# Shaping a minibinder against a Rieske domain-containing protein

The target is a Rieske domain-containing protein from Peronosporaceae, or possibly one domain of it. Its site consists of strands and loops bearing aromatic, aliphatic and lysine side chains.

Target sequence: MSSELLTYEFVCKLSELPSGSKKCVELPTSHRSVMLLNIRGQVFCMDQACYHHGGPLVNGDIEELGGKVTIKCPWHAYQIAVETGEGLYKGVDMSMTPSGKLQPSSPRLKSKGVKQRTHFVELRNDGQDIYVADSSAIPGTTLTHDKKSVFVFNCFCLFL

Starting minibinder, 63 residues: MYLNPAEFEMLYRMIYDALIQEGRYGQAEEHRRLYERHKDGPVEVRLEFDLDQMTHRLEVEPA

Predicted structure:
């Protein structure tokens, strides 16, 4: 992704966002509602509305899962990796025996892939000023011909 | 996991029948459409259970 396509805008002072805190702001040009997070001196930015159903992420809890810092949406407890926007969950892989029986693995942390839009952050003016570039202003380069299908369902019978 | 078409049909029928048995007819129809999209060739499949949401996740792509 080329930095020549990014337009950074001042959003707030770092002093307004102490380590471990989060803050909702509107981007000056687009008026997009975003959340800033300061995690041990590093500032991250993502959409304020949770990708699932729009829950207010600024009201969620900052947690750690598997060595990754997350924000947990207050509406449905969706865990979003702060650094990447990945949807994280604890999951079990199922494999099929030759006879057609499903067998579970041990649980492990899994990712649904990037689900939450993140934005680019720069600290300027000797680290005092937080600038953000709205990533939605850059058209997606993802091919539309991805043949992968994803199906999410509820079925107690398969678990047993 | 890599499945040839016969193995993929076996997995499809297992899931479809379970969804019907539990009265999840909309999900069964969605699953049937996914199967029809991929049935003609070998597939790479991931079937997972999300312990946080208590849902299954099936990912299918051409092998």
């Amino acid at each position: 992704m080329s930095s020549e396509l990014l337009t950074y805008e001042f959003v707030c002072k770092l002093s307004e966002l102490p380590s471990g805190s989060k803050k909702c702001v509107e981007l000056p040009t687009s008026h997009r509602s975003v959340m800033l997070l300061n995690i041990r001196g590093q500032v991250f930015c993502m959409d304020q509305a949770c990708y699932h159903h729009g829950g207010p992420l600024v009201n969620g809890d900052i947690e750690e899962l598997g060595g990754k810092v997350t924000i947990k949406c207050p509406w449905h407890a969706y865990q979003i990796a702060v650094e990447t926007g990945e949807g994280l969950y604890k999951g079990v892989d199922m494999s099929m025996t030759p006879s057609g029986k499903l067998q579970p693995s041990s649980p492990r942390l899994k990712s649904k892939g990037v689900k939450q839009r993140t934005h680019f952050v720069e600290l300027r003016n000797d680290g005092q000023d937080i600038y953000v570039a709205d990533s939605s202003a850059i058209p997606g380069t993802t091919l539309t011909h991805d043949k992968k299908s994803v199906f999410v369902f509820n079925c107690f019978c398969l678990f047993l | 996991m890599y499945l040839n078409p016969a193995e993929f049909e076996m997995l499809y029928r297992m899931i479809y029948d379970a969804l019907i048995q539990e009265g999840r007819y909309g999900q069964a129809e969605e699953h049937r459409r996914l199967y029809e999209r991929h049935k003609d060739g070998p597939v790479e499949v991931r079937l997972e259970f999300d312990l946080d949401q208590m849902t299954h996740r099936l990912e299918v792509e051409p092998a």

All structures and binding effects described here are computed, not measured in a laboratory.

The binder's second strand pairs with the backbone of target Val92 and Met94, and its third with target Ser149, Phe151 and Phe153. Two helices add side-chain contacts. Each variant applies one or more swaps to the running best, initially the starting design.

## Variant 1: p.Ala18Ser

Does p.Ala18Ser compromise predicted binding?

Result: No, it roughly matches the starting design, which stays.

In the first helix, Ala18 rests against target Leu158. Serine only grazes target Cys155, Cys157 and Leu158, and its hydroxyl finds no hydrogen bond there.

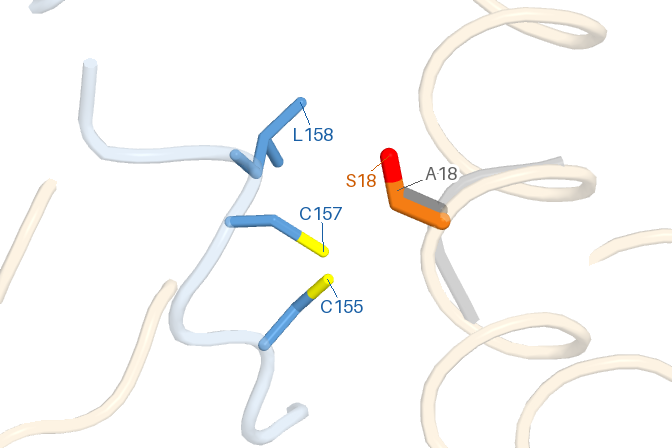
The p.Ala18Ser swap near target Cys155, Cys157 and Leu158, with the old side chain gray, the new one orange and target residues blue. Only one of the repeated predictions is pictured each time, with dashes for its possible hydrogen bonds; some don't hold up in repeat predictions, and the text doesn't count them.

## Variant 2: p.Glu22Ser/p.Asp52Asn

Would p.Glu22Ser/p.Asp52Asn count as affinity maturation?

Result: Yes, predicted affinity rises, making this the running best.

Ser22 gives up the first-helix glutamate's hydrogen bonds to the backbone of target Phe156 and Cys157. Loop residue Asn52 keeps its contacts with target Tyr89 and Lys90 and adds a hydrogen bond to target Gln79. That bond, or shedding two negative charges, may help, but neither swap is tested alone.

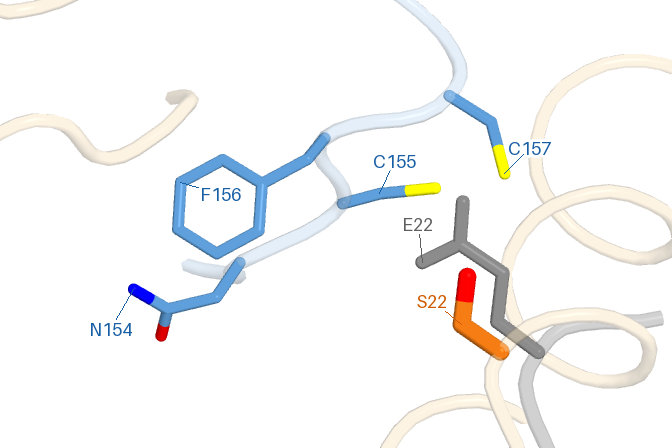
The p.Glu22Ser swap beside target Cys155, Phe156 and Cys157.

## Variant 3: p.Arg57Tyr/p.Glu59Phe

What is the expected outcome of p.Arg57Tyr/p.Glu59Phe?

Result: Probably diminished binding, so both swaps are dropped.

On the third strand, Tyr57 replaces a like-charge encounter with target Lys112 by a hydrogen bond. Phe59 still touches target Val150 but forfeits glutamate's salt bridge to target Lys148, a loss that may outweigh the new bond.

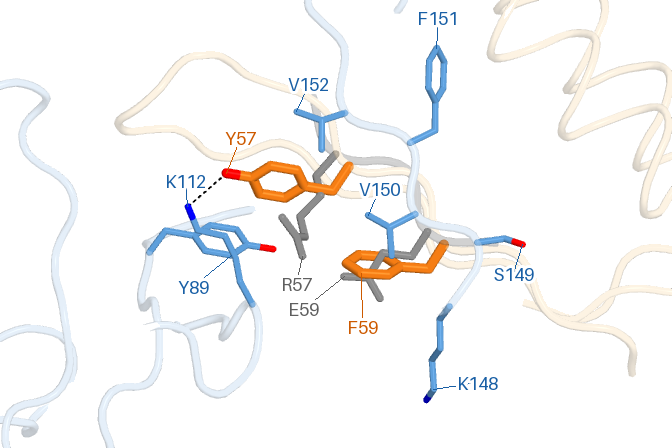
The p.Arg57Tyr/p.Glu59Phe swaps with target Tyr89, Lys112, Lys148 and Val150.

## Variant 4: p.Thr55Gln

Is predicted binding increased, decreased or unchanged by p.Thr55Gln?

Result: Increased, and the swap is carried forward.

Both threonine and the longer glutamine lie against target Val152 from the third strand. Elsewhere, binder Ala18 and Arg37 lose contacts, so the interface offers no clear explanation.

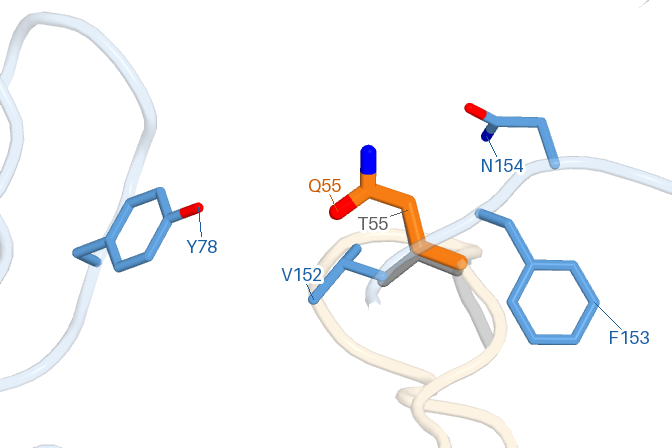
The p.Thr55Gln swap among target Tyr78, Val152 and Asn154.

## Variant 5: p.Met14Tyr/p.Leu47Met/p.Arg57Leu

Does p.Met14Tyr/p.Leu47Met/p.Arg57Leu compromise modelled binding?

Result: Yes, severely, and the running best stands.

Beforehand, first-helix Met14 touches target Leu102 and Leu158, second-strand Leu47 nestles among target Met94, Leu102 and Phe153, and Arg57 lies against target Tyr89, Lys112 and Val150. Reshaping the hydrophobic cluster may spoil its fit, but the variant cannot be placed reliably, leaving the cause open.

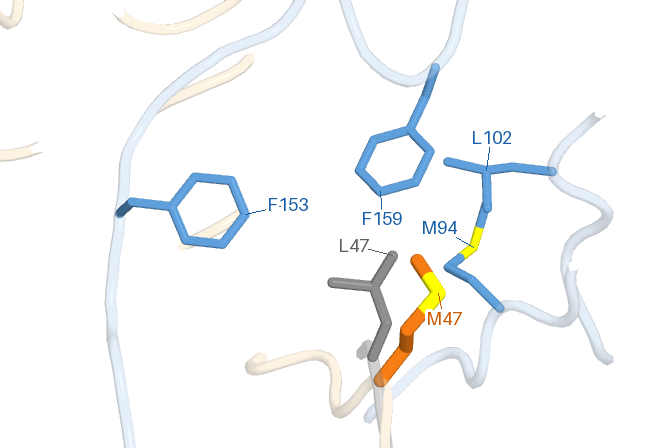
The p.Leu47Met swap, overlaid on the earlier design's pose, with target Met94, Leu102 and Phe153.

## Variant 6: p.Asn52Asp/p.His56Tyr

Would p.Asn52Asp/p.His56Tyr mature affinity?

Result: No, it erodes predicted affinity and is set aside.

Third-strand His56 touches target Phe153, Cys155, Leu158 and Phe159. Tyrosine loses the last of these, and its hydrogen bond goes to the backbone of target Leu158 instead of Cys155. Asp52 keeps asparagine's contacts but restores a negative charge. Either swap could be responsible.

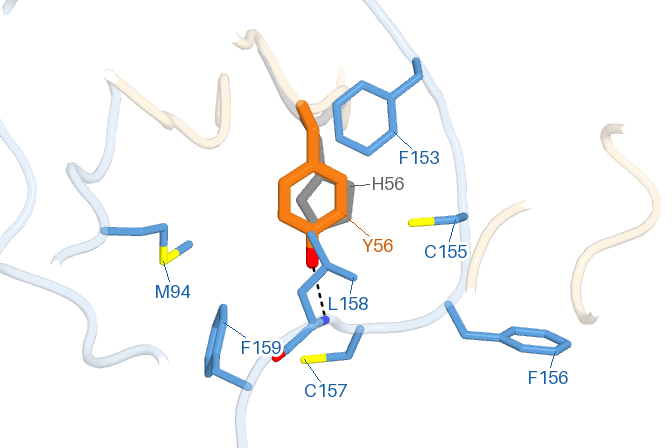
The p.His56Tyr swap amid target Phe153, Cys155, Leu158 and Phe159.

## Variant 7: p.Leu19Met/p.Arg24Leu

What should we expect from p.Leu19Met/p.Arg24Leu?

Result: Weaker predicted binding, so neither swap is kept.

In the first helix, Met19 meets target Phe151 and Phe153 as leucine does. Loop position 24 trades a glancing contact with target Asn154 for packing against Cys155. However, binder Gln27 and Leu58 lose their packing against target Phe151, and poorer coverage of that ring may explain the decline.

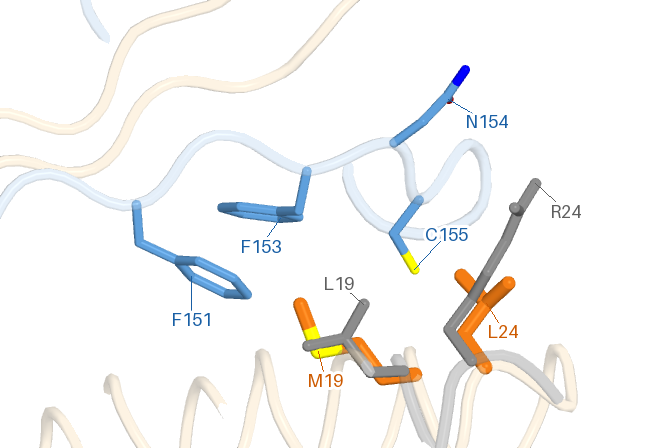
The p.Leu19Met/p.Arg24Leu swaps near target Phe151, Phe153, Asn154 and Cys155.

## Variant 8: p.Leu19Val/p.Arg46Lys/p.Pro62Ile

Does computed binding rise, fall or hold with p.Leu19Val/p.Arg46Lys/p.Pro62Ile?

Result: It holds about level, and the running best stays.

The smaller Val19 reaches target Phe153 but not Phe151. Second-strand Lys46 avoids arginine's close approach to positively charged target Lys110, while Ile62, ending the third strand, lets go of target Lys147. Small gains and losses may cancel.

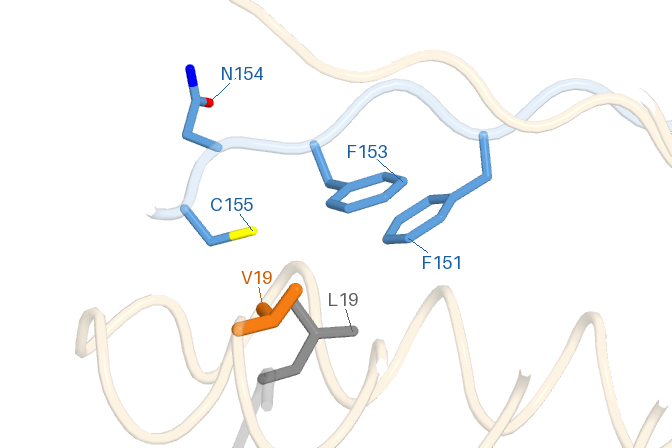
The p.Leu19Val swap beside target Phe151 and Phe153.

## Variant 9: p.Arg24Glu/p.Leu34Phe/p.Leu58Ser

Is p.Arg24Glu/p.Leu34Phe/p.Leu58Ser predicted to compromise binding?

Result: Yes, greatly, and it is discarded.

No dependable complex emerges. In the running best, Arg24 brushes target Asn154, second-helix Leu34 meets target Ser149, and third-strand Leu58 covers target Phe151. Serine would strip hydrophobic surface from that strand pairing, and phenylalanine might crowd the helix, though these effects cannot be separated.

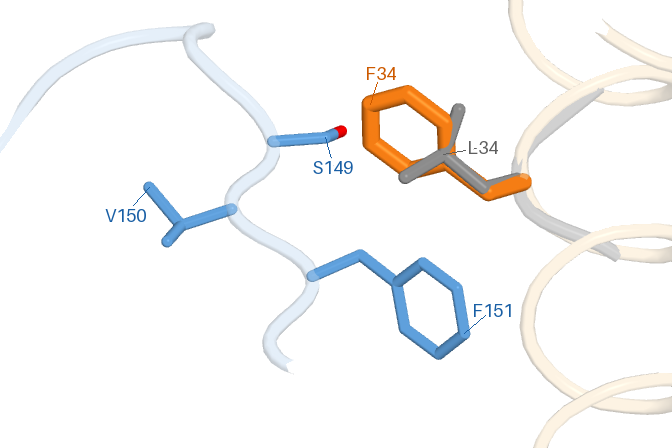
The p.Leu34Phe swap, overlaid on the earlier design's pose, with target Ser149, Val150 and Phe151.

## Variant 10: p.Ser22Thr/p.Asp50Gln

Is p.Ser22Thr/p.Asp50Gln an affinity-maturing change?

Result: No, predicted affinity falls sharply, and both swaps are dropped.

Binder Ser22 only skims target Cys155 and Cys157, while second-strand Asp50 leans on target Tyr89. Threonine suits helices poorly, and losing aspartate might unsettle the adjoining loop, but there is no trustworthy model of the variant to confirm either idea.

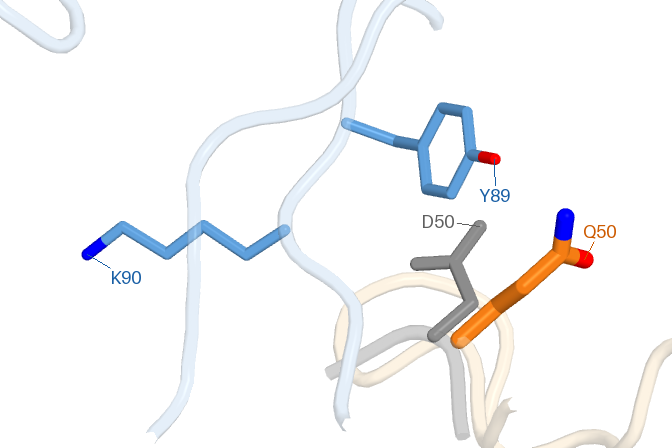
The p.Asp50Gln swap near target Tyr89 and Lys90.

## Variant 11: p.Leu51Gln/p.Pro62Asp

What binding outcome is expected for p.Leu51Gln/p.Pro62Asp?

Result: Probably much diminished binding, so the running best remains.

Loop residue Leu51 sits against target Lys90, Val92 and Pro107. Glutamine retains the backbone pairing with target Lys90 but loses the packing against it, and a polar amide plausibly suits this greasy patch badly. Asp62 also loses proline's contact with target Lys147.

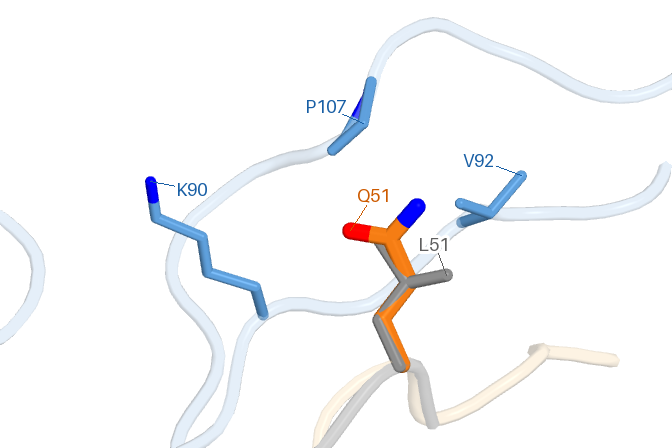
The p.Leu51Gln swap among target Lys90, Val92 and Pro107.

## Variant 12: p.Met14Gln/p.Arg24Glu/p.His31Gly/p.Glu48Asp

Does p.Met14Gln/p.Arg24Glu/p.His31Gly/p.Glu48Asp leave predicted binding increased, decreased or unchanged?

Result: Increased, and all four swaps join the running best.

Gln14 leaves target Leu158, stays against Leu102 and gains a hydrogen bond to the backbone of target Gly100. On the second strand, the shorter Asp48 preserves the hydrogen bond to target Tyr89 and the salt bridge to target Lys110. Glu24 remains peripheral, and second-helix Gly31 largely releases target Phe151. The new hydrogen bond may contribute, but the credit belongs to the set.

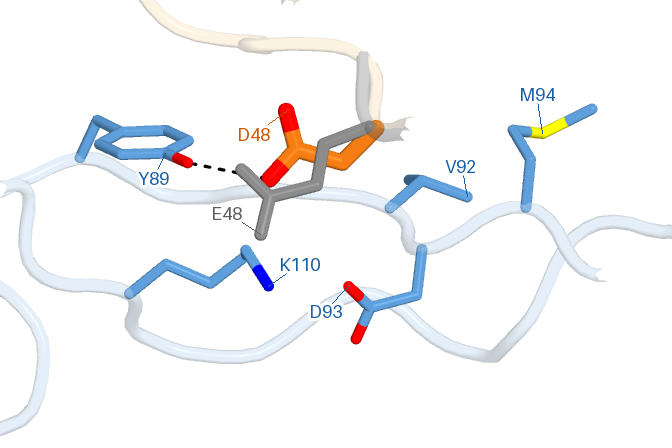
The p.Glu48Asp swap with target Tyr89, Asp93 and Lys110.

## Variant 13: p.Ser22Met/p.Gln53Thr/p.Arg57Trp

Does p.Ser22Met/p.Gln53Thr/p.Arg57Trp compromise computed binding?

Result: Yes, by a wide margin, so it is not adopted.

Met22 adds packing against target Cys155 and Phe156, while Trp57 exchanges target Tyr89 for Val150 and Val152. In the binder's loop, Thr53 lacks glutamine's hydrogen bond to the backbone of target His76, and Asn52 loses its bond to target Lys90. Extra hydrophobic contact apparently fails to replace these polar anchors.

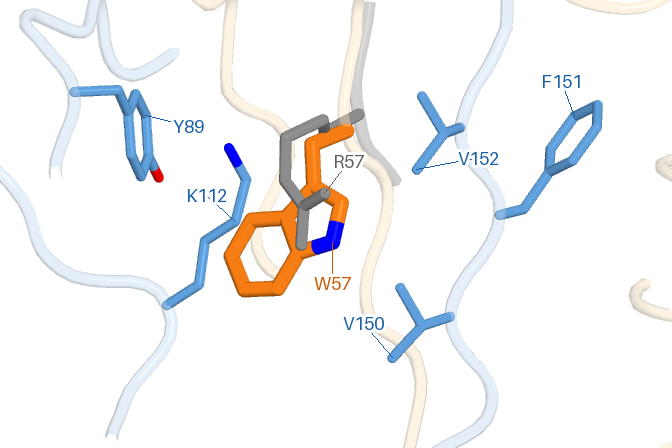
The p.Arg57Trp swap near target Tyr89, Lys112, Val150 and Val152.

## Variant 14: p.His38Thr/p.Leu51Glu/p.Leu58Gln

Would p.His38Thr/p.Leu51Glu/p.Leu58Gln mature affinity?

Result: No, modelled affinity erodes heavily, and the swaps are dropped.

The variant has no reliable bound arrangement. It replaces second-helix His38, which hydrogen-bonds to target Ser149, and puts polar groups where binder Leu51 and Leu58 cover target Val92 and Phe151, respectively. Together with variants 9 and 11, this suggests that those leucines matter as hydrophobic anchors.

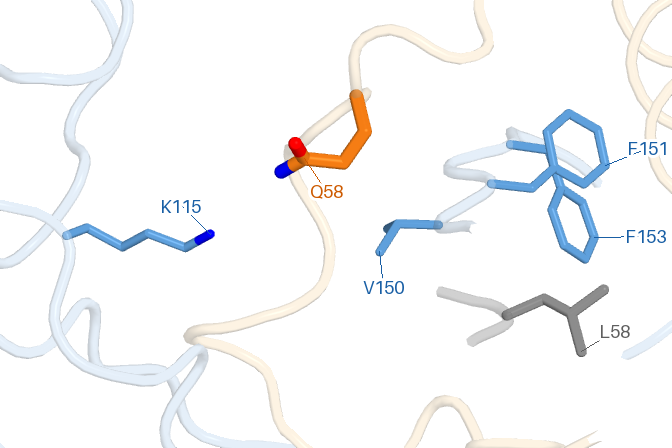
The p.Leu58Gln swap, overlaid on the earlier design's pose, with target Val150, Phe151 and Phe153.

## Variant 15: p.Gly41Arg/p.His56Trp/p.Pro62Ile

What is the expected effect of p.Gly41Arg/p.His56Trp/p.Pro62Ile?

Result: Probably improved binding, and this becomes the running best.

Trp56 keeps histidine's contacts and also reaches target Met94. Like histidine, and unlike tyrosine, it has a ring NH, which may be why the hydrogen bond to the backbone of target Cys155 survives. Neither loop residue Arg41 nor Ile62 touches the target consistently, so tryptophan is the likeliest contributor, though it is not tested alone.

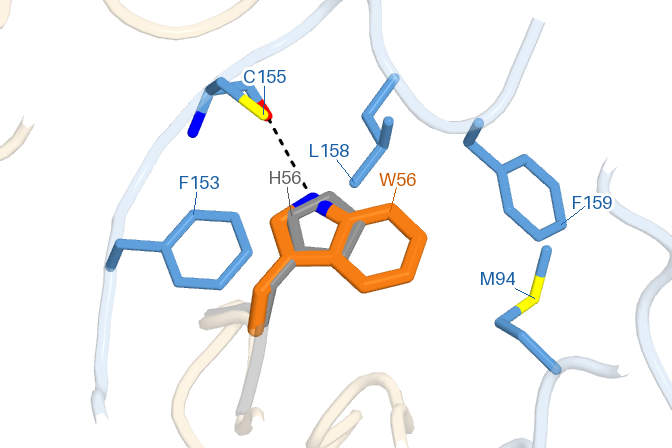
The p.His56Trp swap amid target Met94, Phe153, Cys155, Leu158 and Phe159.

## Variant 16: p.Ser22Gln

Is modelled binding increased, decreased or unchanged by p.Ser22Gln?

Result: Essentially unchanged, so serine stays.

Binder Ser22 now touches target Cys155 and hydrogen-bonds to the backbone of target Phe156. Glutamine adds bonds to the backbone of target Asn154 and Cys157, while binder Ala18 and Gln21 lose some packing. Those losses, or the cost of ordering a flexible side chain, may offset the gain.

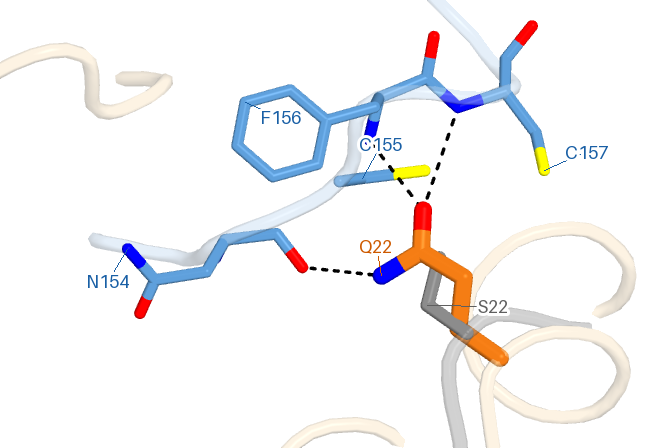
The p.Ser22Gln swap beside target Asn154, Cys155, Phe156 and Cys157.

## What this target wants from a binder

The overall best is variant 15, predicted to bind far better than the start. It combines the swaps of variants 2, 4, 12 and 15.

Final sequence: MYLNPAEFEMLYRQIYDALIQSGEYGQAEEGRRLYERHKDRPVEVRLDFDLNQMQWRLEVEIA

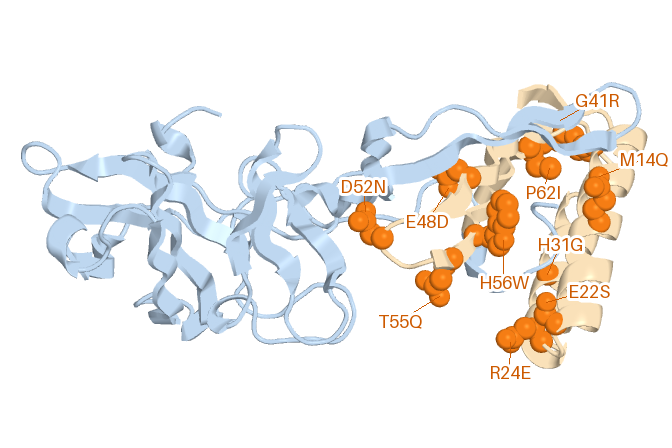
The whole final complex, with the target pale blue, the binder pale orange and side chains that differ from the start as orange spheres.

The predictions favor backbone pairing along both target strands, supported by hydrophobic side chains: binder Leu47 against target Met94, binder Leu51 against target Val92 and Pro107, and binder Leu58 against target Phe151. At binder position 56 they favor tryptophan, which spans the patch from target Met94 to Phe159 while keeping its hydrogen bond.

Around this core, they favor polar binder residues: Gln14, Asn52 and Gln53 bonding to target backbone, glutamine at position 55, and acidic Asp48 and Glu59 facing target Lys110 and Lys148. Binder position 22 accepts serine or glutamine.

They argue against polar replacements for binder Leu51 or Leu58, and against aromatic or aliphatic replacements for binder Arg57, despite its closeness to target Lys112. Most of these preferences are inferred from grouped swaps, but together they favor keeping the hydrophobic anchors intact and the surrounding contacts polar.